Side-chain edits in a minibinder against a MafI family immunity protein

The target was a MafI family immunity protein from Actinomycetes, or possibly one domain of it: MDFRQAQADILALLDESPITSSDVRSDVRELVQVGEIGLAFDTICSWLFEDSLAISRSFYERLRVLANDLEEPAAVERLDELVVD

The starting design was an 80-residue minibinder: DEFETISQLLSVLRRRLDRARERGGDFDDLERAFDDLVAVVDRYRAAGDLPPEARAEILEAFRADFRAFNERVREARDQR

The two are predicted to dock like this:
Amino acid sequence: MDFRQAQADILALLDESPITSSDVRSDVRELVQVGEIGLAFDTICSWLFEDSLAISRSFYERLRVLANDLEEPAAVERLDELVVD
Amino acid sequence: DEFETISQLLSVLRRRLDRARERGGDFDDLERAFDDLVAVVDRYRAAGDLPPEARAEILEAFRADFRAFNERVREARDQR
């Protein structure tokens, strides 16, 4: 995966996510800024699960695609439990 | 500056640990691992030199600590 594309994908994912915590959003952006794309993704997924934030099926499928591309399959474990139809 | 980047990373994990403790989790082992990593970084900072191999080891340790923290958060949710 191209690094610039990975940065853009994570930032778009954050912006479209139900995460409203300014601290968490800032943390994700800092991780992206310094090139820790995998950690940024894992942080988004971890926070979604920790706060039990509802997500759409399509958002979840985006998470799965990115998890595969970033080689972070553990990050999306059990996030299907957050999906609301 | 390599130390500045590492300091930014450490402060991200510091803030996440602080927030998790405020939410009532047991993170003592991760706090200790974090403190050990900070001590390693501080020793290189005092020496004024960060060899490439040491930087790689610090970043690997940081990533491991960060992922362990995220996994612990997921486990703590299950216990609630």

The site was largely helical and acidic. Binder helix 1 ran past target D27, E30, L31 and V34 towards W47 and E50, while helix 3 lay along target E36, L39, D42, S46 and F49. All structures and effects on binding described here came from computation rather than measurement. Each mutant was made from, and compared with, the best design so far, called the working design.

The first mutant carried V12→K in helix 1, where the valine rested against target D27, E30 and L31. It was predicted to impair binding severely. The lysine formed salt bridges with target D27 and E30 and a hydrogen bond to S26, but left L31, and binder R15 lost its bridge to target D27. The added charge apparently could not replace a compact nonpolar fit.

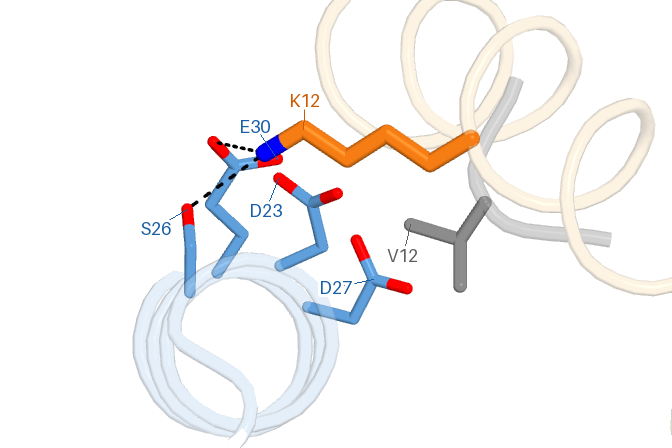
V12→K beside target D23, S26, D27 and E30, with the old binder laid onto the new pose, the old side chain gray, the new one orange and target residues blue. Each close-up shows one of several predicted models, with close polar atoms joined by dashes; the discussion ignores those that don't recur across predictions.

F69→T changed a helix 3 residue that had no lasting contact with the target. This mutant came out ahead in the prediction and became the working design. The threonine made no steady contact either, but the binder shifted, bringing its Q8 against target E30 and its R15 to target D23. The benefit was presumably indirect.

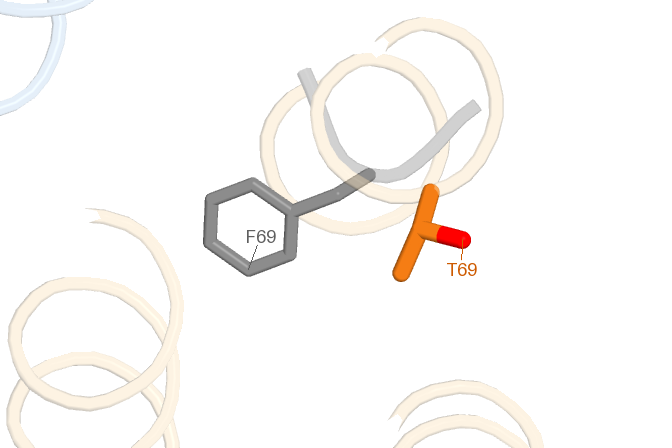
F69→T, with the old binder laid onto the new pose and no target residue close enough to draw.

R63→L and D78→I were made together in helix 3. Binder R63 had a salt bridge to target E36 and a hydrogen bond to the V34 backbone, while binder D78 touched target E77 and made a backbone hydrogen bond to target R78. The pair was predicted to impair binding. The isoleucine preserved the aspartate's contacts, whereas the leucine only grazed target E36. This suggested that losing the arginine was the cost, although the edits were not separated.

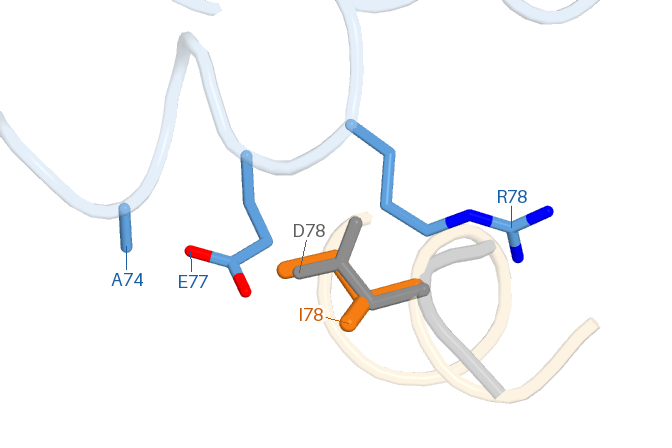
D78→I beside target A74, E77 and R78.

In helix 1, L9→K replaced a leucine that lightly brushed target L31 and V34. The prediction put this mutant far behind. The lysine lay against target V34 and paired with E36, but binder R16 lost its hold on target T43, and binder R15 left target W47. These losses further along the helix may have outweighed the new salt bridge.

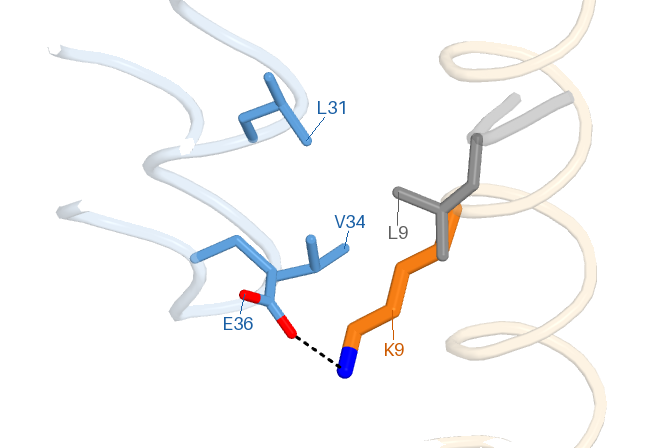
L9→K beside target L31, V34 and E36.

L10→F enlarged the neighbouring binder residue, which had no steady partner on the target. The edit was predicted to improve binding and was carried forward. The phenylalanine also stayed off the target, but the pose moved, so that binder L9 met target V34 and binder V12 and R15 engaged target E30. The larger ring may have altered how helix 1 was seated.

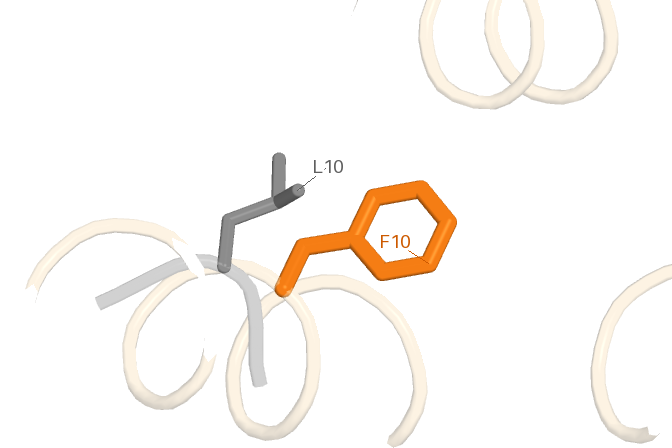
L10→F, with no target residue near enough to be shown.

N70→M replaced a helix 3 asparagine that hydrogen-bonded to target D42 and T43 and sat against D42 and S46. It came out far behind in the prediction. The methionine gave up all these contacts for target L39, and the binder shifted, breaking the bridge from its R16 to target E50. The long side chain probably fitted poorly in the space the asparagine had filled.

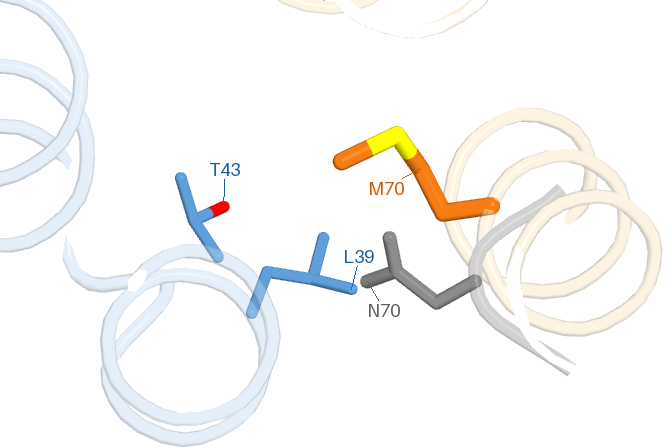
N70→M beside target L39 and T43, with the old binder laid onto the new pose.

The next mutant combined R63→A and R67→D. Both binder arginines leaned on target L39, with salt bridges to target E36 and E72 respectively. Together the edits were predicted to impair binding greatly. The alanine scarcely reached target L39, and the aspartate sat close to the similarly charged target D42. Lost attraction and added repulsion were both plausible causes, and their shares could not be told apart.

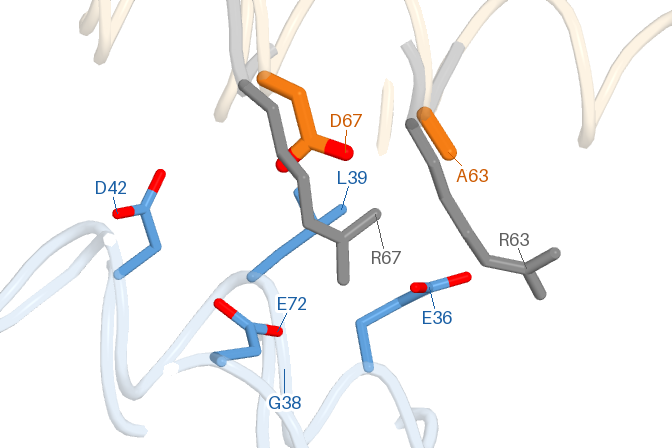
R63→A and R67→D among target E36, G38, L39, D42 and E72.

F34→L, in binder helix 2, was paired with the reversion T69→F; neither old residue was in steady contact with the target. The mutant came out behind in the prediction. The new residues also stayed clear of the target, yet binder R16 lost its links to target S46 and E50. The result agreed with the earlier preference for threonine at position 69, but did not isolate either edit.

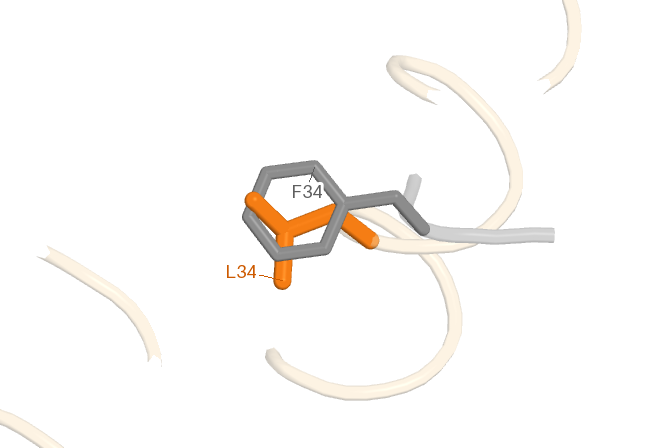
F34→L, with no target residue within drawing distance.

L9→A shortened a binder leucine that now rested on target V34. Predicted binding was essentially unchanged, and the working design kept its leucine. The alanine hardly touched target V34, while binder Q8 moved against that residue and hydrogen-bonded to target Q33, perhaps compensating. Position 9 thus seemed not to need bulk, although it had tolerated lysine poorly.

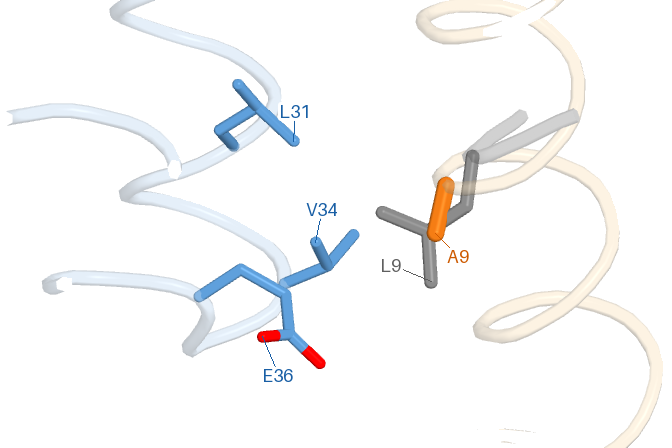
L9→A beside target L31, V34 and E36.

R16→S and R19→I were introduced together in helix 1. Binder R16 had a hydrogen bond to target S46 and a salt bridge to E50; binder R19 lay on target V24 and W47 and paired with D27. This mutant fell far behind in the prediction. The serine had no stable contact, the isoleucine kept only target W47, and in the shifted pose binder F62 and R63 came away from target L39. One or both arginines probably helped to position the whole binder.

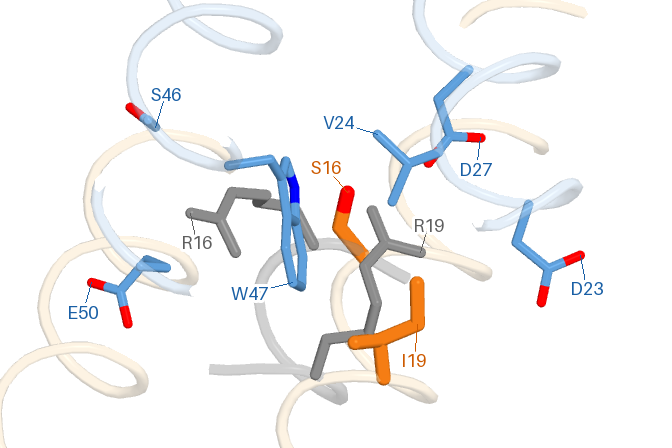
R16→S and R19→I with target D23, V24, D27, S46, W47 and E50.

R67→F exchanged the helix 3 arginine that touched target L39 and bridged to E72. The prediction placed it about level with the working design, and it was not adopted. The ring spread across target G38, L39, D42 and E72, so broader packing may have made up for the missing salt bridge.

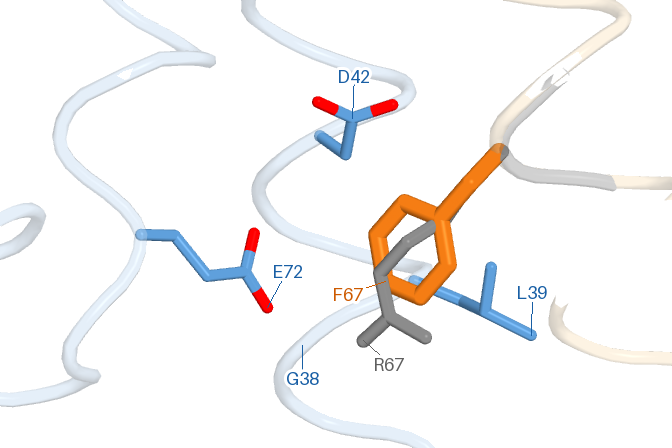
R67→F against target G38, L39, D42 and E72.

R16→K altered the binder arginine that reached target S46 and E50. The edit was predicted to impair binding sharply. The lysine turned instead to target D42 and T43, the pose shifted, and binder L9, V12 and R15 lost contacts with target V34 or E30. Positive charge alone seemed insufficient here, probably because arginine reaches further and offers a broader hydrogen-bonding group.

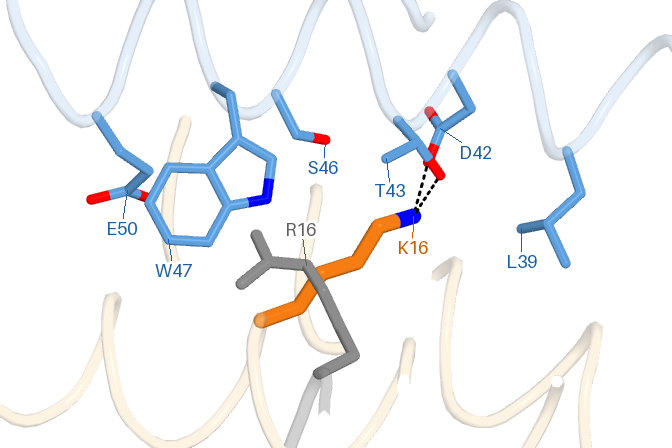
R16→K among target L39, D42, T43, S46, W47 and E50.

Another mutant joined F34→L with N70→L. Binder F34 had no steady target contact, while binder N70 hydrogen-bonded to target D42 and T43 and lay against D42 and S46. The pair was predicted to improve binding, and both edits entered the working design. Binder L34 remained off the target, and L70 kept the packing on target D42 and S46 without the hydrogen bonds. Binder R67 also gained a salt bridge to target D42. Leucine may have suited this space better than the longer methionine, though neither edit could be credited alone.

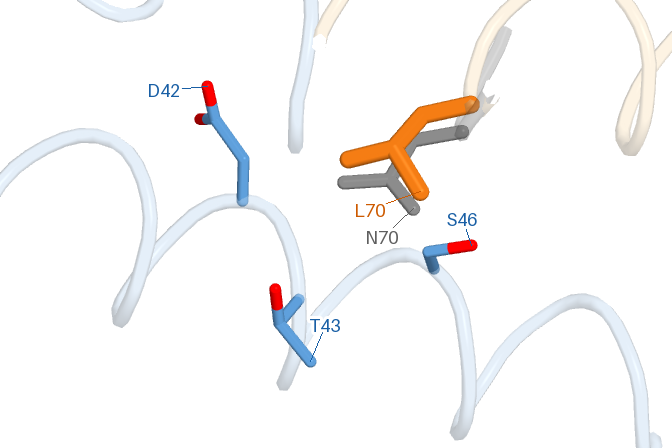
N70→L beside target D42, T43 and S46.

V12→K was then made in this new background, where the valine again touched target D27, E30 and L31. It came out far behind in the prediction once more. This time the lysine retained those neighbours and bridged to target E30, but binder R15 lost its own bridge there and binder L9 left target V34 and E36. In both backgrounds the lysine appeared to compete with binder R15 for an acidic partner.

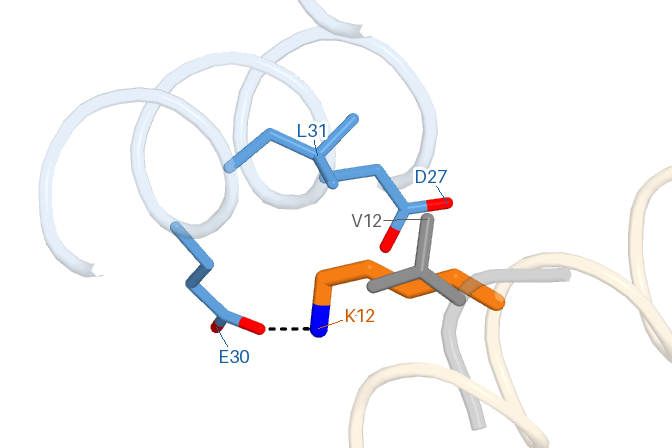
V12→K beside target D27, E30 and L31.

R15→N and R19→F were combined in helix 1. Binder R15 had paired with target D27 and E30, and binder R19 had paired with target D27 while resting on W47. The edits were predicted to impair binding heavily. The asparagine only skimmed target D27, and the phenylalanine lay against target W47 and E50. Aromatic packing apparently did not repay the loss of salt bridges to this acidic patch, although the separate effects were unknown.

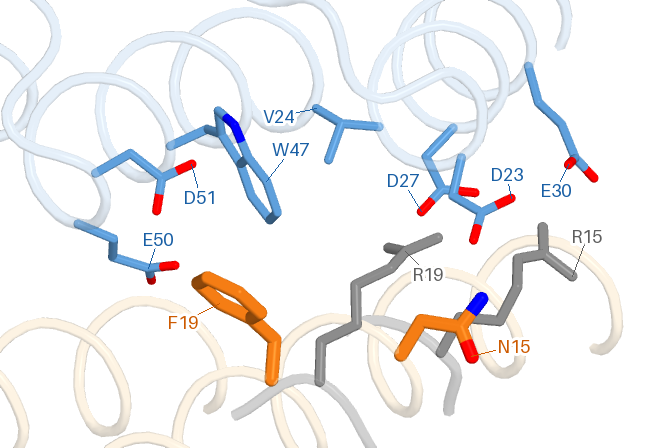
R15→N and R19→F with target D23, V24, D27, E30, W47, E50 and D51.

F66→N replaced a helix 3 ring that lay across target L31 and L39. In the prediction, the mutant came out far behind. The asparagine still touched target L39 but no longer reached L31. A small polar side chain was probably a poor cover for these nonpolar leucines.

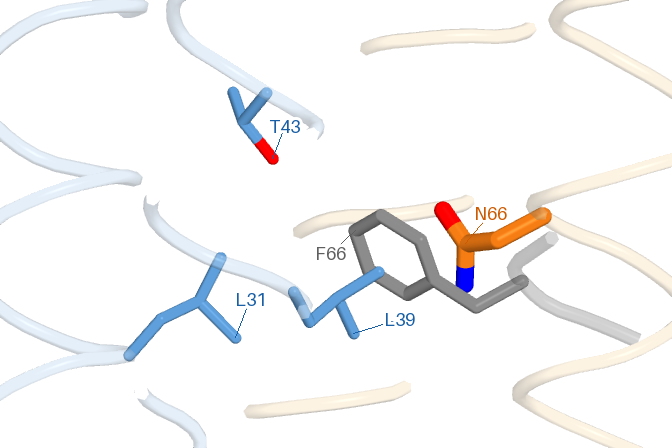
F66→N beside target L31, L39 and T43.

The best design overall carried L10→F, F34→L, F69→T and N70→L. It came out far ahead of the start in the prediction, with a confidently modelled interface, and had this sequence: DEFETISQLFSVLRRRLDRARERGGDFDDLERALDDLVAVVDRYRAAGDLPPEARAEILEAFRADFRATLERVREARDQR

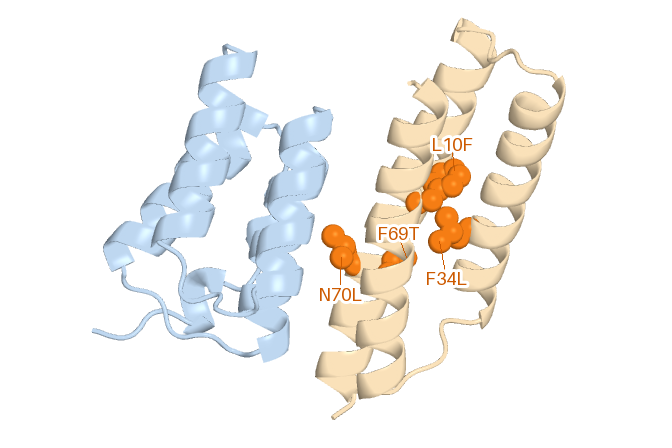
The whole final complex, with the target pale blue, the binder pale orange and side chains that differ from the start as orange spheres.

Taken together, the predictions favored a binder that met the target's acidic residues with arginines and covered its leucines with nonpolar side chains. On helix 1, this meant R15 and R19 near target D27, R16 reaching target S46, and a compact valine at position 12 over target L31. On helix 3, it meant F66 across target L31 and L39, R63 beside target E36, and leucine at position 70 against target D42 and S46. The evidence for binder R15, R19, R63 and L70 came only from paired edits. Binder position 9 accepted leucine or alanine and position 67 arginine or phenylalanine, while binder F10 and T69 were favored without steady target contact. The predictions disfavored lysine at binder positions 9, 12 and 16 despite the acidic site, along with methionine at 70, asparagine at 66 and, in a paired edit, aspartate at 67 next to target D42.